Single-residue variants of a minibinder against a Megasphaera DUF192 protein

The target is a DUF192 domain-containing protein from Megasphaera.

Target sequence: MKQICAVHAAGKPEVRLYVADSFWERLRGLLGTRQLPARTGLLLKHCNSIHMFFMHYGIDVVYVDKHFRIVKLVQNLRPWQISGCLKAVHTIEVPVGTIAAMGWKLQEPLFL

Starting sequence of the 63-residue minibinder: NDPVEGAKEMVKFAEEEAPPEHADELLSKANEILEAAERGDIEELMEKLEQFIEIYERLSAEQ

Predicted structure:
Amino acid sequence: MKQICAVHAAGKPEVRLYVADSFWERLRGLLGTRQLPARTGLLLKHCNSIHMFFMHYGIDVVYVDKHFRIVKLVQNLRPWQISGCLKAVHTIEVPVGTIAAMGWKLQEPLFL
Amino acid sequence: NDPVEGAKEMVKFAEEEAPPEHADELLSKANEILEAAERGDIEELMEKLEQFIEIYERLSAEQ
Repeated sequence: MKQICAVHAAGKPEVRLYVADSFWERLRGLLGTRQLPARTGLLLKHCNSIHMFFMHYGIDVVYVDKHFRIVKLVQNLRPWQISGCLKAVHTIEVPVGTIAAMGWKLQEPLFL
Repeated sequence: NDPVEGAKEMVKFAEEEAPPEHADELLSKANEILEAAERGDIEELMEKLEQFIEIYERLSAEQ
């Protein structure tokens, strides 16, 4: 059974996240899969880095701490790139353009 | 589709993002990934990439 949650910053729209909590799901990320629809994404729990090896599309990446406060934002992480954030506890992957469309900023809490 | 370019990005990431006391370990792994990419050895590339990610995740526990 897939687990789904939703997150939003205050006064901003929700994004639905498929929760990825297993070692295999974290390793797979968006590797070689279909691009997700607008306002959807993946929540990679207990994950502080992303690699795009073998990906066919770019993504936006949101790094959050244990309280879901945004600690790093990466727009348009391209195929074959890597990103990480030692301060992050979880990683959120969303379609390219989501950070800009939602207006997410560093240090904003994302509410579940 | 460019594994060699991706591996070069990993070397840059290790140089720029690694804490100084762990930079050699992460750089060594990134160079192993680059060497595998240059040989076209995708199985080795993925194995070493996984090792790199494991090292990087451990660093957050030391902060």

All structures and binding effects described here are computational predictions, and none has been measured experimentally.

The first change, E50W in the binder's third helix, is predicted to be unfavorable for binding. Glu50 only grazes target Phe23, and with tryptophan in its place the binder has no reliably modelled position on the target. A large ring may not fit at this edge of the site, despite the aromatic neighbor. The starting sequence remains the working design.

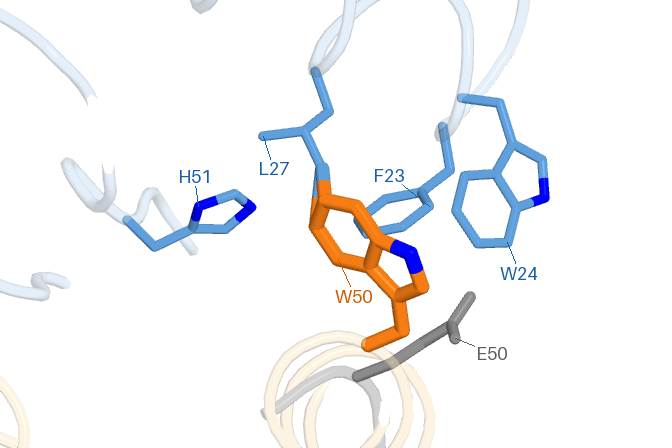
E50W near target Phe23, Trp24, Leu27 and His51, with the old side chain in gray, the new one in orange and target residues in blue. Each close-up shows one of several predicted models, with close polar atoms joined by dashes; the description keeps to bonds found in a majority of the models.

Against the target, the L49Y mutant is predicted to perform worse than the working design. Leu49, in the binder's third helix, packs against target His51 and Phe53, whereas the mutant yields no dependable complex. Tyrosine is longer and ends in a hydroxyl, so it probably crowds a space suited to leucine.

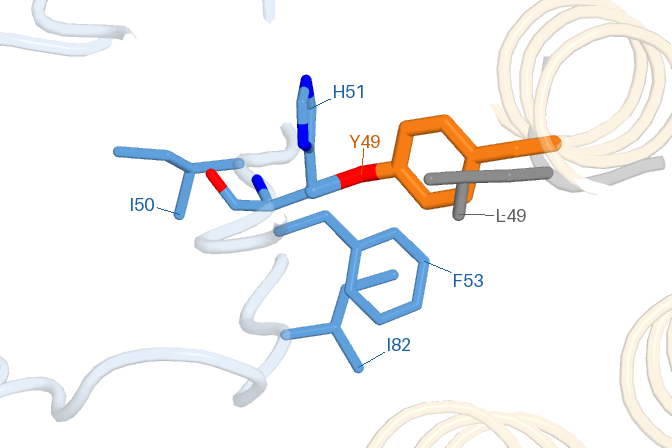
L49Y with target Ile50, His51, Phe53 and Ile82.

Relative to the working design, P3L is expected to give a poorer binder. Pro3, near the start of the binder's first helix, rests against target Trp80, and the placement of the leucine mutant is uncertain. Proline rings often pack well on aromatic side chains, a fit that flexible leucine may not reproduce.

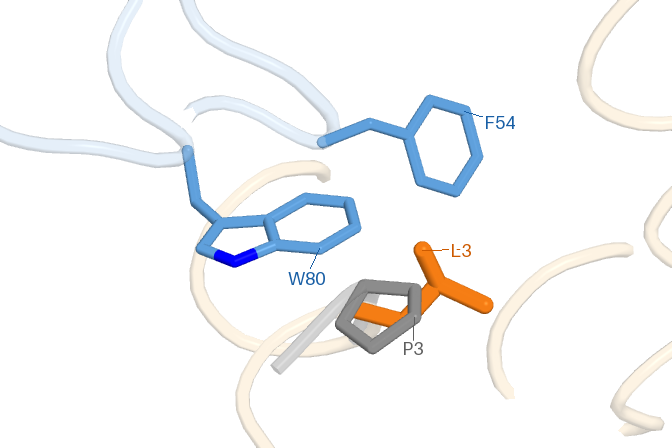
P3L with target Phe54 and Trp80.

D2R is computed to be favorable for binding. Asp2, at the beginning of the binder's first helix, scarcely reaches target Trp80, while Arg2 packs against it. The long chain and flat, positively charged end of arginine suit an indole ring, which plausibly accounts for the gain. D2R enters the working design.

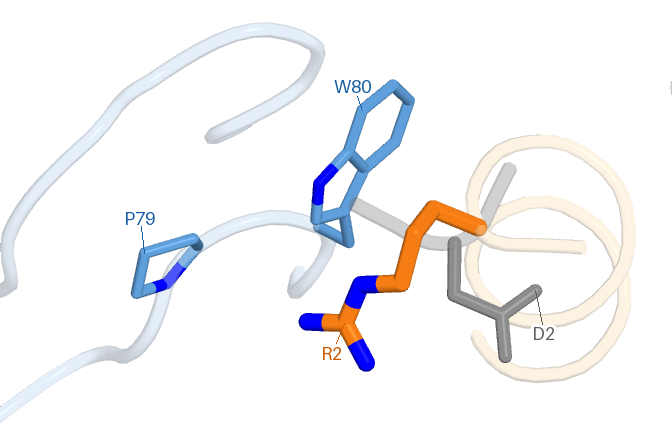
D2R with target Pro79 and Trp80.

The R2P mutant performs worse in the predictions than the working design. Binder Pro2 still packs against target Trp80, as Arg2 does, so the contacts alone do not explain the difference. The reach or charge of arginine may matter, and Arg2 is retained.

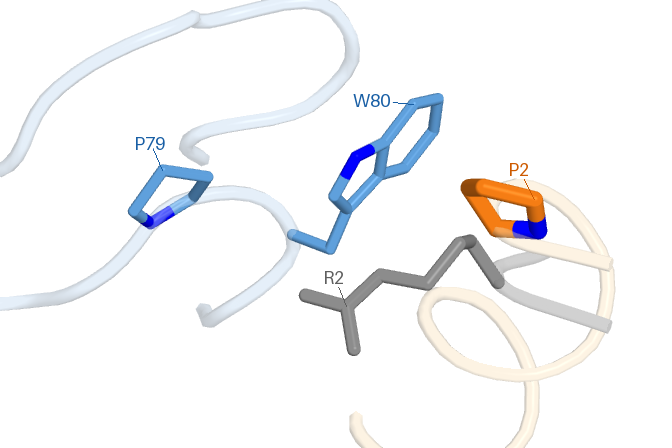
R2P beside target Pro79 and Trp80.

Compared with the working design, L45K makes a far poorer predicted binder. Leu45 in the binder's third helix lies against target Phe53, and the lysine mutant cannot be placed with confidence. The likely cost is that of bringing a charged amine into a nonpolar contact, where it would lose surrounding water.

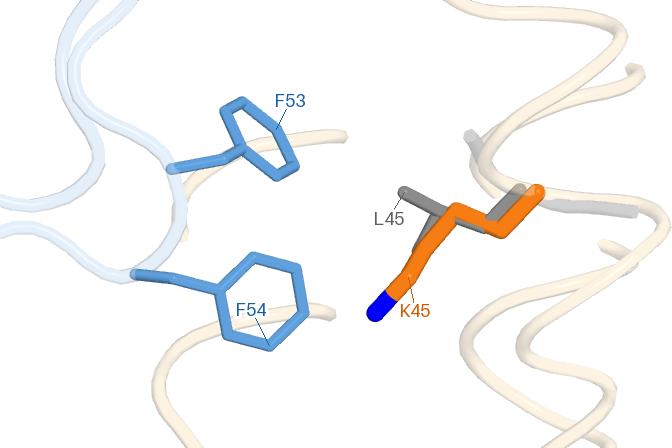
L45K, laid onto the earlier design's pose, with target Phe53 and Phe54.

G6M is predicted to be strongly unfavorable for binding. Gly6, in the binder's first helix, makes only marginal contact with target Phe53 and Trp80, and methionine leaves the bound arrangement unresolved. The absence of a side chain may be what lets this helix approach the two rings.

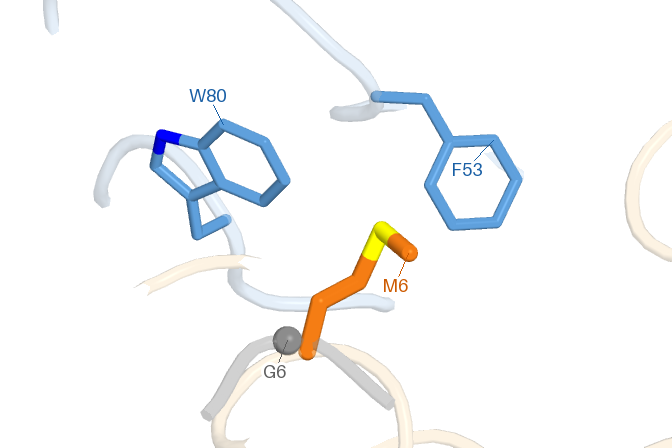
G6M with target Phe53 and Trp80.

Against the target, the A7V mutant is expected to perform far worse than the working design. Ala7, the next residue along the same binder helix, just brushes target Phe53, and no trustworthy complex emerges with valine. Its branched side chain is bulkier and less suited to a helix, and either property could disturb the fit.

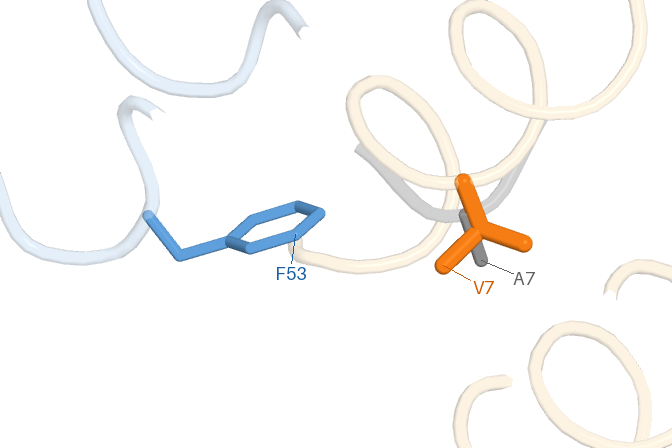
A7V beside target Phe53.

Relative to the working design, E9F gives a much poorer binder in the calculations. Glu9 in the binder's first helix lightly touches target Trp80, Gln81 and Ile82, while the mutant has no well-defined binding position. Although hydrophobic target residues are close, this spot may need a flexible or polar side chain more than a rigid ring.

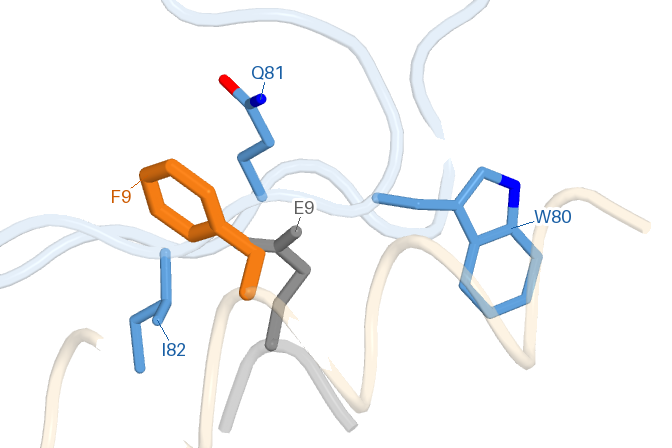
E9F with target Trp80, Gln81 and Ile82.

L59I is modelled as unfavorable for binding. In the working design, Leu59 near the end of the third helix makes only glancing contact with target Leu86, whereas Ile59 packs against it. The closer contact does not explain the result. One possibility is that branching next to the backbone costs the helix more than the packing returns.

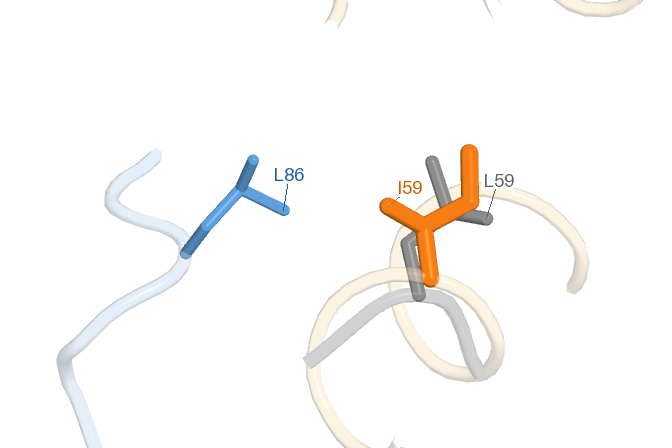
L59I beside target Leu86.

The E57N mutant is predicted to perform far better than the working design. Glu57, in the binder's third helix, hardly engages target His46 and Asn48. Asn57 forms hydrogen bonds to the backbone of both loop residues and packs against target Asn48. Its short, neutral amide can both donate and accept hydrogen bonds, which probably suits this backbone better than a carboxylate does.

Elsewhere, binder Leu45 gains packing with target Phe54 and binder Ile53 with target Ser49, while binder Tyr56 loses its hydrogen bond to the backbone of target Cys85. These shifts suggest a small adjustment across the interface. E57N joins D2R in the working design.

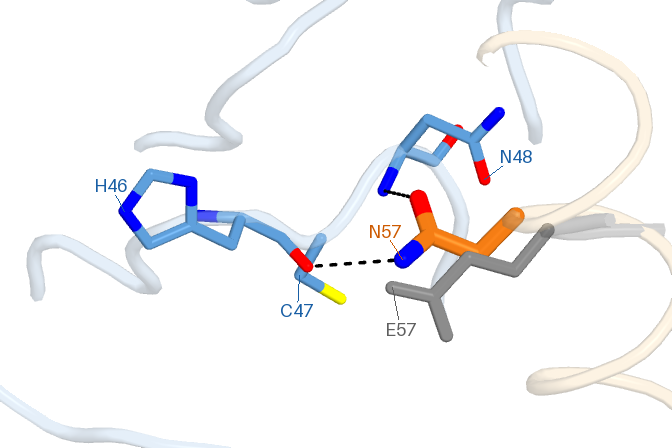
E57N with target His46, Cys47 and Asn48.

Relative to this working design, F52V is expected to make a far poorer binder. Phe52 in the binder's third helix packs against target Ile82, and the valine mutant lacks a reliable bound arrangement. Valine is also hydrophobic but is probably too short to reach this strand of the target.

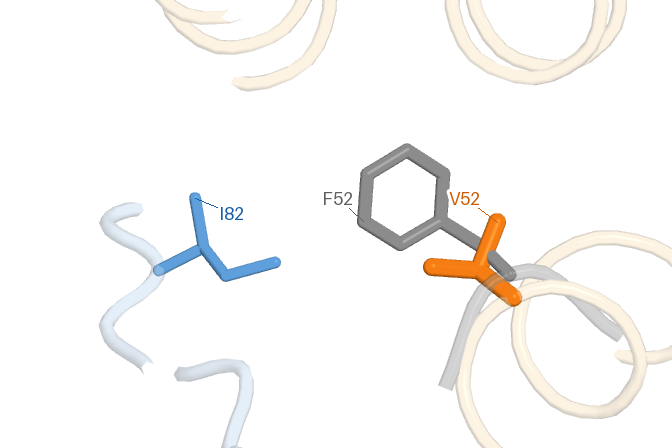
F52V, laid onto the earlier design's pose, with target Ile82.

I53H is computed to be about neutral for binding. Ile53 in the binder's third helix contacts target Ser49 and His51. His53 keeps the packing with Ser49 and adds a hydrogen bond to it, but no longer packs against His51. Binder Tyr56 gains hydrogen bonds to the backbone of target Cys85 and Leu86, while binder Asn57 loses its bond to the backbone of target Asn48. Gains and losses appear to cancel, and the working design keeps Ile53.

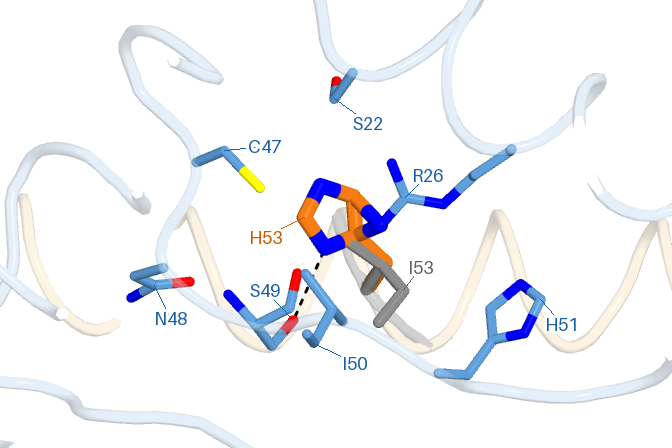
I53H with target residues including Asn48, Ser49 and His51.

Against the target, the L45G mutant is predicted to perform much worse than the working design. Binder Leu45 packs against target Phe53 and Phe54, whereas Gly45 holds no consistent contact. Packing is also lost between binder Phe52 and target Ile82, and between binder Ile53 and target Ser49. Glycine may both remove a hydrophobic anchor and loosen the third helix. Taken with L45K, this points to a need for nonpolar bulk here.

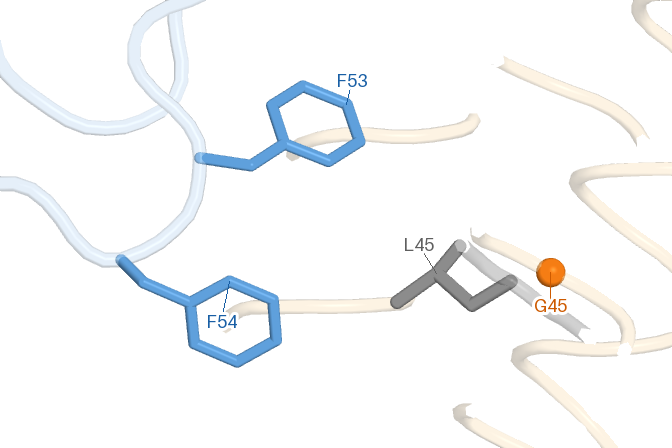
L45G with target Phe53 and Phe54.

Compared with the working design, F13L gives a far poorer predicted binder. Phe13, in the binder's first helix, lies across the target strand formed by Ile82, Ser83 and Gly84. With leucine, the geometry of the complex is uncertain. A broad, flat ring probably covers the small serine and glycine residues in a way that leucine cannot.

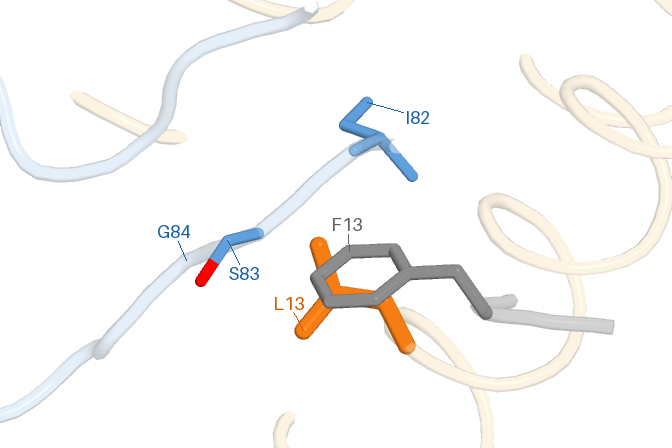
F13L with target Ile82, Ser83 and Gly84.

F52E is expected to be highly unfavorable for binding. The change replaces the binder ring that meets target Ile82 with a carboxylate, a poor partner for a hydrocarbon side chain, and no dependable complex results. Since nonpolar valine also fares badly here, loss of the large ring may matter as much as the added charge.

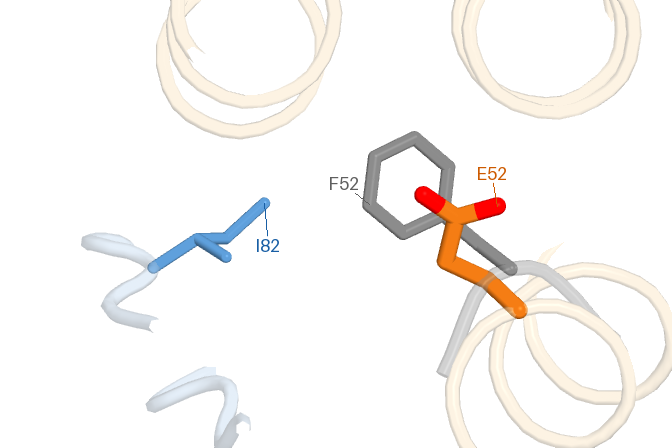
F52E beside target Ile82.

The L49Y mutant, now made with Arg2 and Asn57 in the binder, is computed to perform far worse than the working design. Binder Leu49 still sits against target His51 and Phe53, and tyrosine again leaves the binder's placement in doubt. The added contacts elsewhere apparently do not compensate for a poor fit at this position.

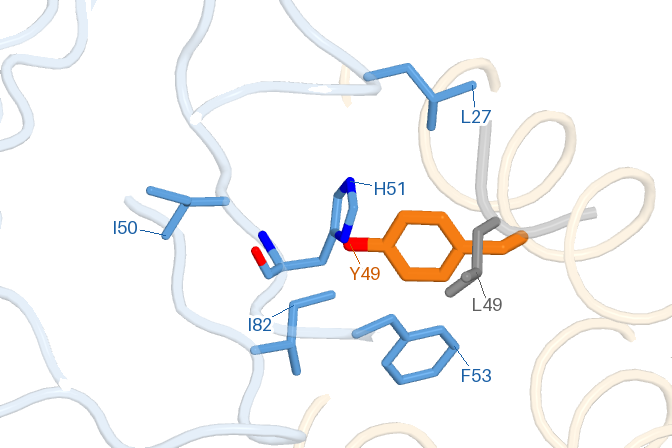
L49Y with target Leu27, Ile50, His51, Phe53 and Ile82.

Relative to the working design, A7G is predicted to make a better binder. Binder Gly7, like Ala7, only grazes target Phe53. Binder Glu9 gains packing with target Gln81, while binder Leu45 and Ile53 lose theirs with target Phe54 and Ser49, respectively. These mixed shifts do not clearly explain the gain, but a smaller residue may let the first helix settle closer, consistent with the result for A7V. A7G is carried forward.

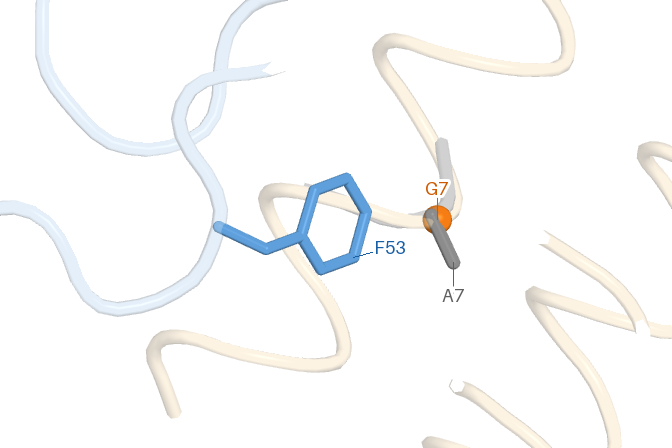
A7G beside target Phe53.

P3A is modelled as strongly unfavorable for binding. Binder Pro3 packs against target Trp80, and the alanine mutant has no convincing position on the target. With both leucine and alanine disfavored, the relevant feature is probably the shape of the proline ring or the constraint it places on the start of the helix. Pro3 stays.

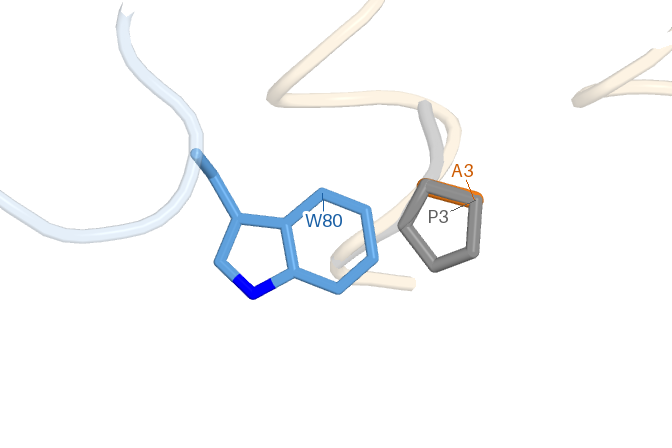
P3A beside target Trp80.

The best design overall carries D2R, A7G and E57N. It is predicted to bind far better than the starting design, and its interface is modelled with confidence.

Final sequence: NRPVEGGKEMVKFAEEEAPPEHADELLSKANEILEAAERGDIEELMEKLEQFIEIYNRLSAEQ

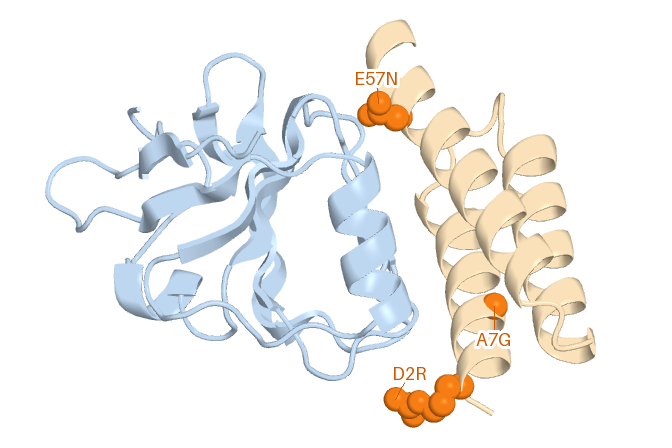
The final complex, with the target in pale blue, the binder in pale orange and the side chains that differ from the start as orange spheres.

The predictions favor a binder that covers target Phe53, Phe54 and Ile82 with closely fitted nonpolar side chains from its first and third helices. Binder positions 13 and 52 do best with phenylalanine, and positions 45 and 49 with leucine. Binder Met10, Ile42 and Met46 also cover this surface, and binder Pro19 and Tyr56 meet target Leu86, although these residues are not varied. Around that core, the predictions favor binder Arg2 and Pro3 against target Trp80, and a short amide at binder position 57 to bond with the backbone of target His46 and Asn48. Glycine is preferred at binder positions 6 and 7, where room appears limited, while position 53 accepts isoleucine or histidine.

The binder changes that the predictions advise against are added bulk at positions 6 and 7, large aromatic residues at 9, 49 and 50, isoleucine at 59, replacement of Pro3, a smaller side chain at 13, and small or charged residues at 45 and 52.